Designing a minibinder against a streptococcal protein

An arginine, with a long, positively charged side chain, sits on a helix near a phenylalanine at this binding site. The target is the large polyvalent protein-associated domain-containing protein from Streptococcus, possibly just one domain of it. All structures and binding effects here are computed predictions, and experiments might disagree.

Target sequence: MNTFKKDIIQHYPKNDSFLYRLLSRMQYDCNYYLGNGERCEKYLWGETVELHLAYMELLWDNFSSTEKPEWLTKEELEDYKRKMILK

Starting binder, 90 residues: MSKEKLLFNEVYLVKPEELEEVAKKAIETVKDKAKEVGLDPDIVSEMISKIYEKLEEVEESGKPAILMVEVRKKDGKEISDVDLFELEEN

Modelled complex:
């Protein structure tokens, strides 16, 4: 487990630029995981599907309703969960 | 406004006592990713210089920070960013 990512999540800067850019990268990771990445968890910033999605949701929830990124909706987050968490 | 395409984004926790280790990791990553995506060598040199500049800022402040290294492609041009972000205290 890469402990510095846990430190980042616990102490992340409340800077909108940082949050938007990290979320954008984590969404890119989801799209790669579901496409050309062939469901390989190694390339997810969160290291596992469960942690990655939990971290994305935590960061996304930090924004007020008017500041949520337009390029990542709650519906898309739920869709990533359905597609990335196999049953 | 223009569509941007992320080529890579890497995040490092930078502690003042670990500056050489972080520099090594960040520079190695930039070089490896540059080979994978075919970055302009001038962009690679610029990013390496900025990494050293930002790490010097951490050395002078004595406070840990987050280093974010990113390359995007916008309108056919590669755009690099190397930024520091302060951690929240408590």
């Amino acid at each position: 487990m890469n402990t510095f990512k846990k430190d980042i999540i616990q102490h992340y800067p409340k800077n909108d630029s940082f949050l938007y850019r990290l979320l954008s990268r984590m969404q890119y990771d989801c799209n790669y995981y579901l496409g050309n990445g062939e469901r390989c968890e190694k390339y997810l910033w969160g290291e596992t599907v469960e942690l990655h999605l939990a971290y994305m949701e935590l960061l996304w929830d930090n924004f007020s309703s008017t500041e949520k990124p337009e390029w990542l909706t709650k519906e898309e987050l739920e869709d990533y969960k359905r597609k990335m968490i196999l049953k | 406004m223009s569509k941007e395409k992320l080529l890579f984004n890497e995040v490092y926790l930078v502690k003042p006592e670990e500056l050489e280790e972080v520099a090594k990791k960040a520079i190695e990553t930039v070089k490896d990713k540059a080979k994978e995506v075919g970055l302009d060598p001038d962009i690679v040199s610029e990013m390496i210089s900025k990494i050293y500049e930002k790490l010097e800022e951490v050395e002078e402040s004595g406070k840990p920070a987050i280093l974010m290294v990113e390359v995007r492609k916008k309108d056919g041009k590669e755009i690099s960013d190397v930024d520091l972000f302060e951690l929240e205290e408590n």

The binder meets the site mainly through three strands and its final loop. Each trial changes the binder and is compared with the reference, the best design so far.

Trial 1. What does I79V do? Binder Ile79, on the third strand, has no steady contact with the target. Result: Predicted binding is about the same, and the reference stays. Valine makes no steady contact either, so one carbon probably matters little here.

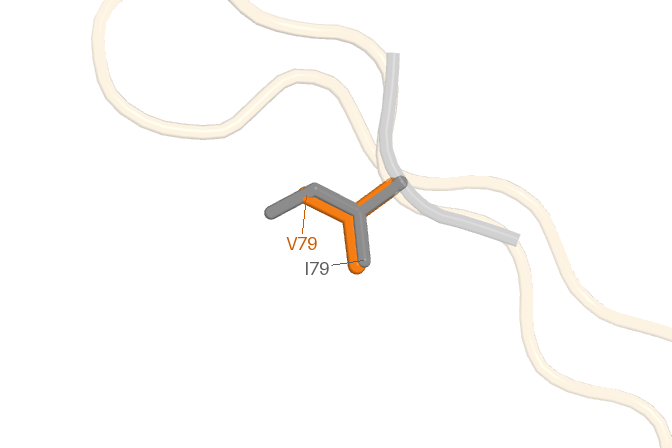
I79V, with no target residue close enough to draw; close-ups show old side chains in gray, new ones in orange and target residues in blue. Here and below, any dashes link polar atoms that lie close in one sampled model; the discussion ignores those that don't recur across predictions.

Trial 2. On the same strand, binder Phe85 rests against target Pro13, Asn15 and Phe18. What happens with F85G? Result: The change is expected to hurt and is dropped. The variant has no reliable binding pose. Glycine has no side chain, so it probably leaves this largely nonpolar patch uncovered.

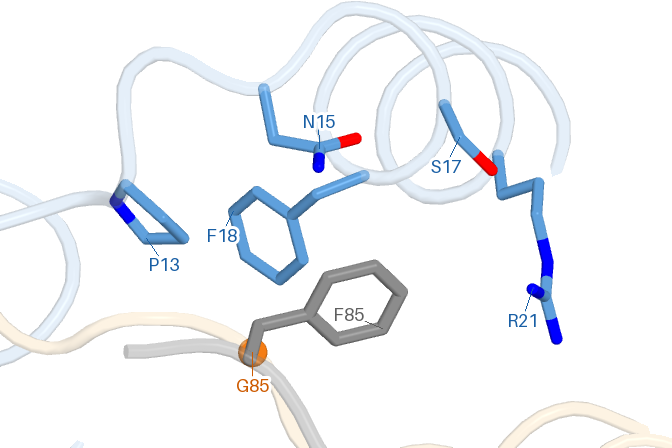
F85G beside target Pro13, Asn15, Phe18 and Arg21.

Trial 3. How does S2P fare, when binder Ser2 lies in the opening loop with no steady target contact? Result: It is predicted to stabilize the complex and becomes the reference. The proline lies against target Trp71, though this contact alone does not establish the cause.

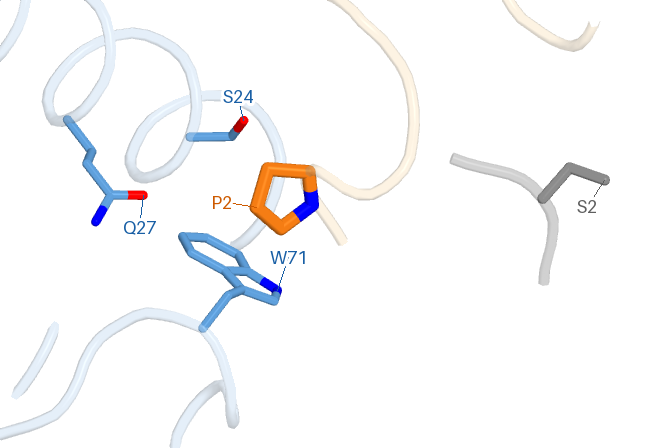
S2P near target Ser24, Gln27 and Trp71.

Trial 4. Next door, binder Met1 only grazes target Trp71. What follows from M1S? Result: No real difference is predicted, so methionine stays. Serine has no steady contact, and binder Pro2 loses Trp71 too, suggesting that contact is dispensable.

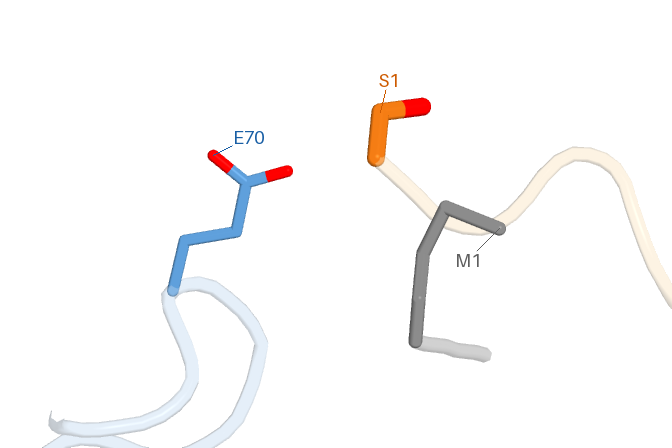
M1S near target Glu70.

Trial 5. What about E10A, F85H and N90H together? Binder Glu10 forms a salt bridge with target Arg25, Phe85 covers target Pro13, Asn15 and Phe18, and binder Asn90 brushes target Gln10 and His11. Result: The set is expected to hurt badly and is discarded. No dependable pose emerges. Losing a charge pair or making the ring more polar could each contribute, but their effects cannot be separated.

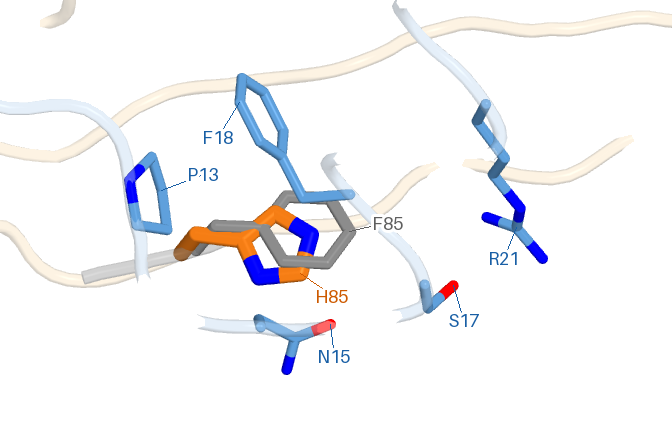
F85H beside target Pro13, Asn15, Phe18 and Arg21.

Trial 6. How do V11I, M68F and E88Q act together? Binder Val11 lightly touches several nonpolar target residues, including Ile8 and Phe18. Binder Met68 lies against target Phe18, Arg21 and Leu22. Binder Glu88 hydrogen-bonds to target His11 and contacts target Tyr12 and Lys14. Result: These changes are predicted to destabilize the complex and are not kept. The pose becomes uncertain. Crowding by two larger side chains or the lost charge might be responsible.

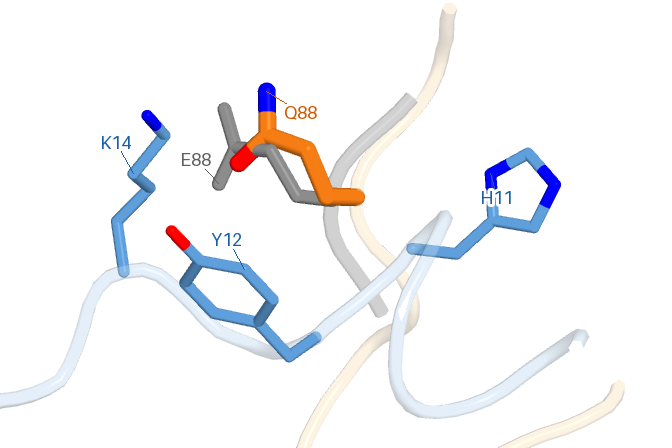
E88Q beside target His11, Tyr12 and Lys14.

Trial 7. Binder Glu70, on the second strand, now rests against target Arg21. What does E70I do? Result: A large destabilization is predicted, and glutamate stays. The variant finds no trustworthy pose. Isoleucine cannot offset arginine's charge, which suggests that an acid matters here.

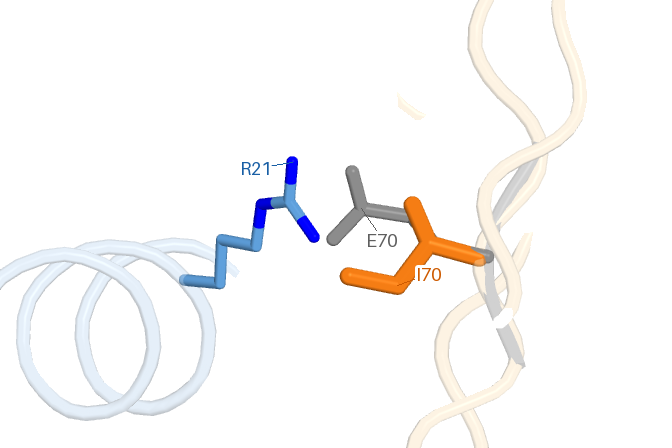
E70I beside target Arg21.

Trial 8. What comes of N90Q, given that binder Asn90 only skims target Gln10 and His11? Result: Predicted binding hardly moves, leaving the reference in place. The longer amide touches and hydrogen-bonds to His11, but a bond at a flexible chain end may be worth little.

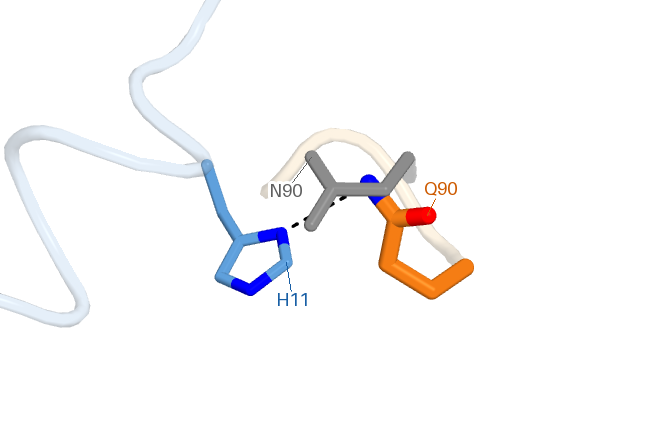
N90Q beside target His11.

Trial 9. What happens with M1V, P2E and F85N? Binder Met1 grazes target Trp71, binder Pro2 rests on it, and binder Phe85 covers target Pro13, Asn15 and Phe18. Result: The combination is expected to hurt greatly and is set aside. Its pose is unreliable. Trial 2 makes the loss of the ring a suspect, without clearing the other changes.

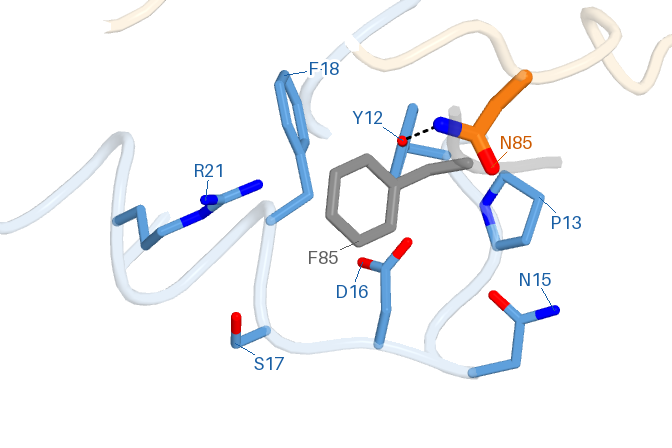
F85N beside target Tyr12, Pro13, Asn15, Phe18 and Arg21.

Trial 10. How do E18N, E70D and L87P fare? Binder Glu18 has no steady target contact, binder Glu70 leans on target Arg21, and binder Leu87 on target His11. Result: Together they are predicted to stabilize the complex greatly, and all three enter the reference. Asp70 forms a salt bridge with Arg21, Pro87 only brushes His11, and Asn18 stays clear. Binder Val11 settles against target Ile8 and Phe18, and binder Asn90 gains a backbone hydrogen bond with target Gln10, while two nonpolar contacts elsewhere disappear. The shorter acid may place its charge better, and proline may steady the loop, but neither is tested alone.

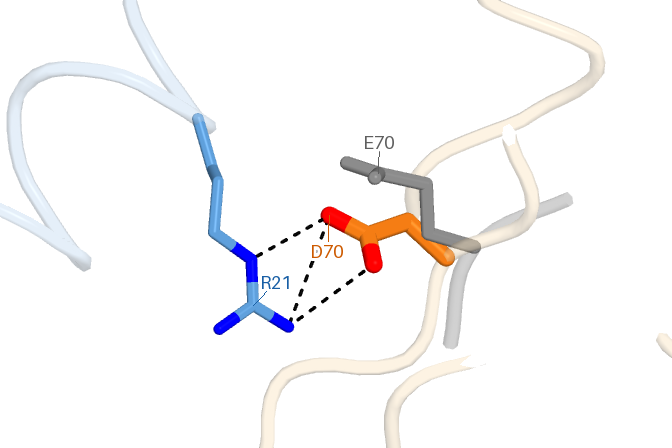
E70D beside target Arg21.

Trial 11. What do L6Q, Y12L and F85M bring? Binder Leu6 lies against target Arg25 and Tyr28, binder Tyr12 grazes target Ile8, and binder Phe85 covers its usual patch. Result: They are expected to hurt severely, so the reference holds. Gln6 loses Tyr28, Met85 loses target Asn15, and Leu12 makes only light contacts. Binder Asn90 loses two hydrogen bonds. A new salt bridge from binder Asp81 to target Arg21 apparently cannot compensate, though no single change can be blamed.

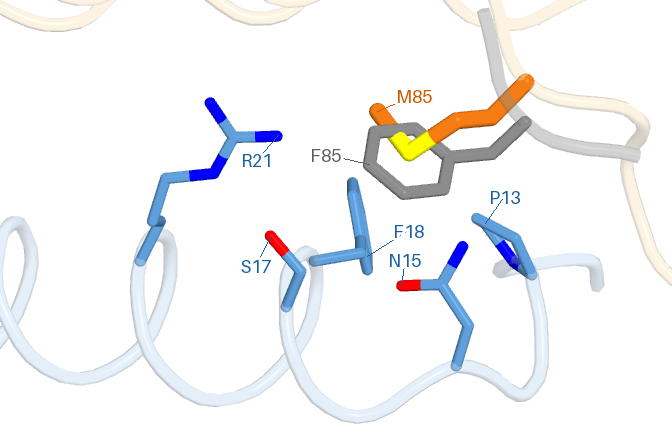
F85M beside target Pro13, Asn15, Phe18 and Arg21.

Trial 12. Binder Lys25, on the first helix, just reaches target Phe4. What is the effect of K25R? Result: The prediction is essentially unchanged, and lysine stays. Arginine rests against target Met1 and Phe4, so added contact need not mean added stability.

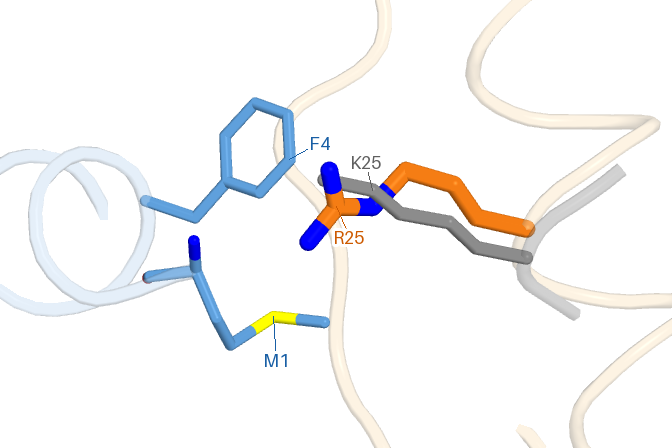
K25R beside target Met1 and Phe4.

Trial 13. What does E88V do? Binder Glu88 bonds through its backbone to target His11, touches target Pro13 and Lys14, and hydrogen-bonds to the Lys14 backbone. Result: It is predicted to destabilize the complex sharply and is rejected. Valine keeps the His11 bonds but loses Pro13 and Lys14, and binder Val11 and Ile66 lose target Phe18. A short, nonpolar side chain cannot make glutamate's hydrogen bond, which probably helps anchor this loop.

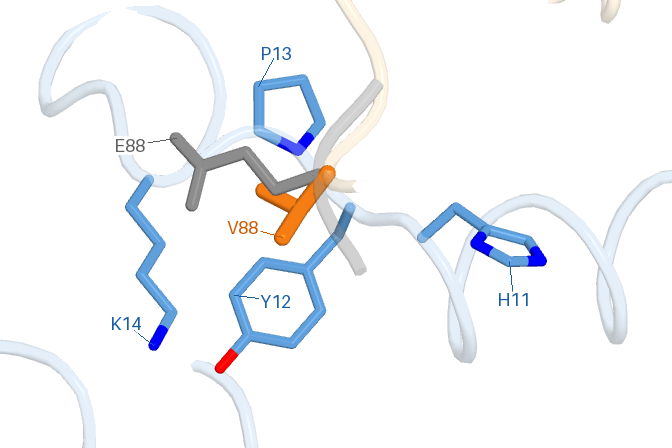
E88V beside target His11, Tyr12, Pro13 and Lys14.

Trial 14. On the first strand, binder Leu13 touches target Asp7. How does L13F fare? Result: This change is expected to help and joins the reference. The ring keeps Asp7 and adds target Phe4 and His11, while binder Val22 also reaches Phe4. Broader packing against those two rings plausibly explains the gain, even though binder Glu88 no longer rests against target Lys14.

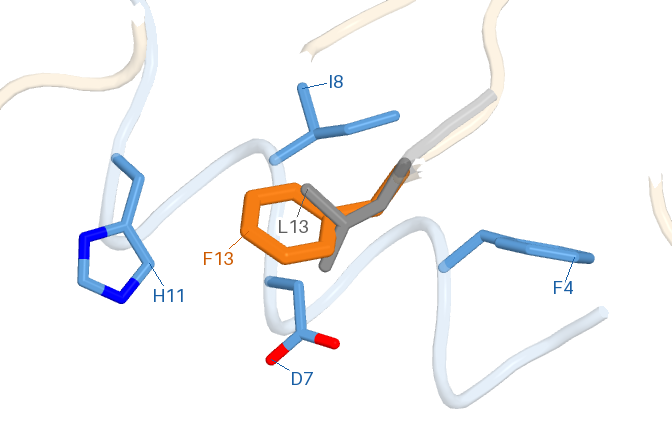
L13F beside target Phe4, Asp7, Ile8 and His11.

Trial 15. What follows from E21Q, where binder Glu21 skims target Phe4? Result: Predicted stability stays level, and the reference stands. Glutamine touches Phe4 just as lightly, so the charge seems unimportant.

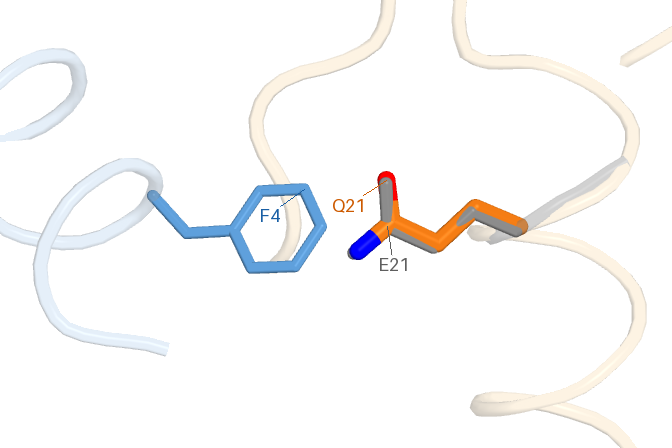
E21Q beside target Phe4.

Trial 16. What about L6K, E21D and E89R? Binder Leu6 rests on target Arg25 and Tyr28, binder Glu21 grazes target Phe4, and binder Glu89 brushes target Gln10 and His11. Result: A large loss of stability is predicted, and none is kept. All three new residues lack steady target contacts. Lysine could be repelled by Arg25, but it is not tested alone.

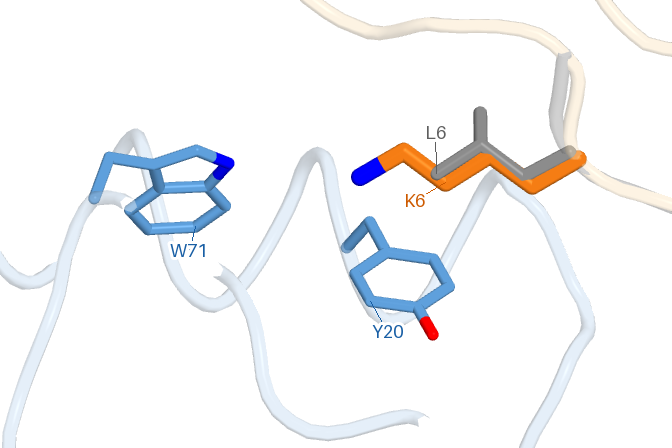
L6K near target Tyr20 and Trp71.

Trial 17. Binder Pro2 sits against target Trp71. What does P2M do? Result: It is expected neither to help nor to hurt, and proline stays. Methionine makes no steady contact, so the contacts leave the gain in trial 3 unexplained.

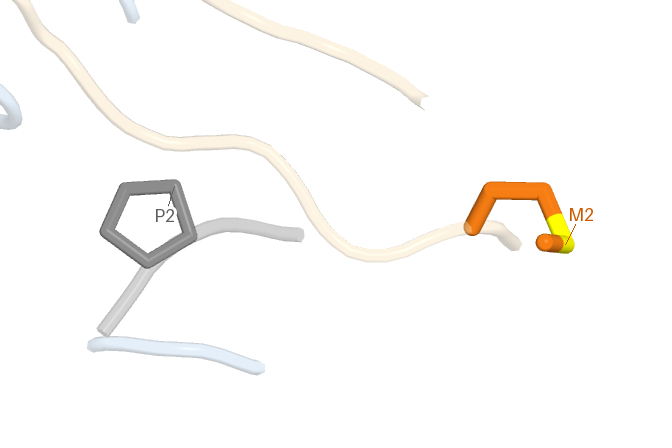
P2M, with no target residue close enough to draw.

The best design comes from trial 14 and carries S2P, L13F, E18N, E70D and L87P. It is predicted to bind far better than the start, with a confidently modelled interface.

Final binder: MPKEKLLFNEVYFVKPENLEEVAKKAIETVKDKAKEVGLDPDIVSEMISKIYEKLEEVEESGKPAILMVDVRKKDGKEISDVDLFEPEEN

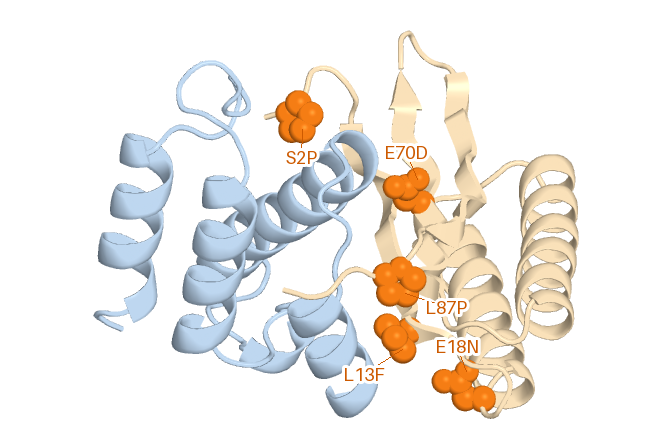
The final complex, with the target in pale blue, the binder in pale orange and changed side chains as orange spheres.

What does this target want? The predictions favor phenylalanine at binder position 85 over target Pro13 and Phe18, with binder Val11, Ile66 and Met68 completing the nonpolar cover of Phe18. They favor another aromatic ring at position 13, against target Phe4 and His11. Target Arg21 suits an acid at position 70, joined by binder Asp83. Glutamate at 88 ties the final loop to the target's backbone. Binder Leu6 and Glu10 meet target Arg25, though both are changed only in combinations.

The predictions argue against stripping the ring from position 85 or putting branched, nonpolar side chains at 70 or 88. Extra contacts from binder positions 25 and 90 bring no clear predicted benefit.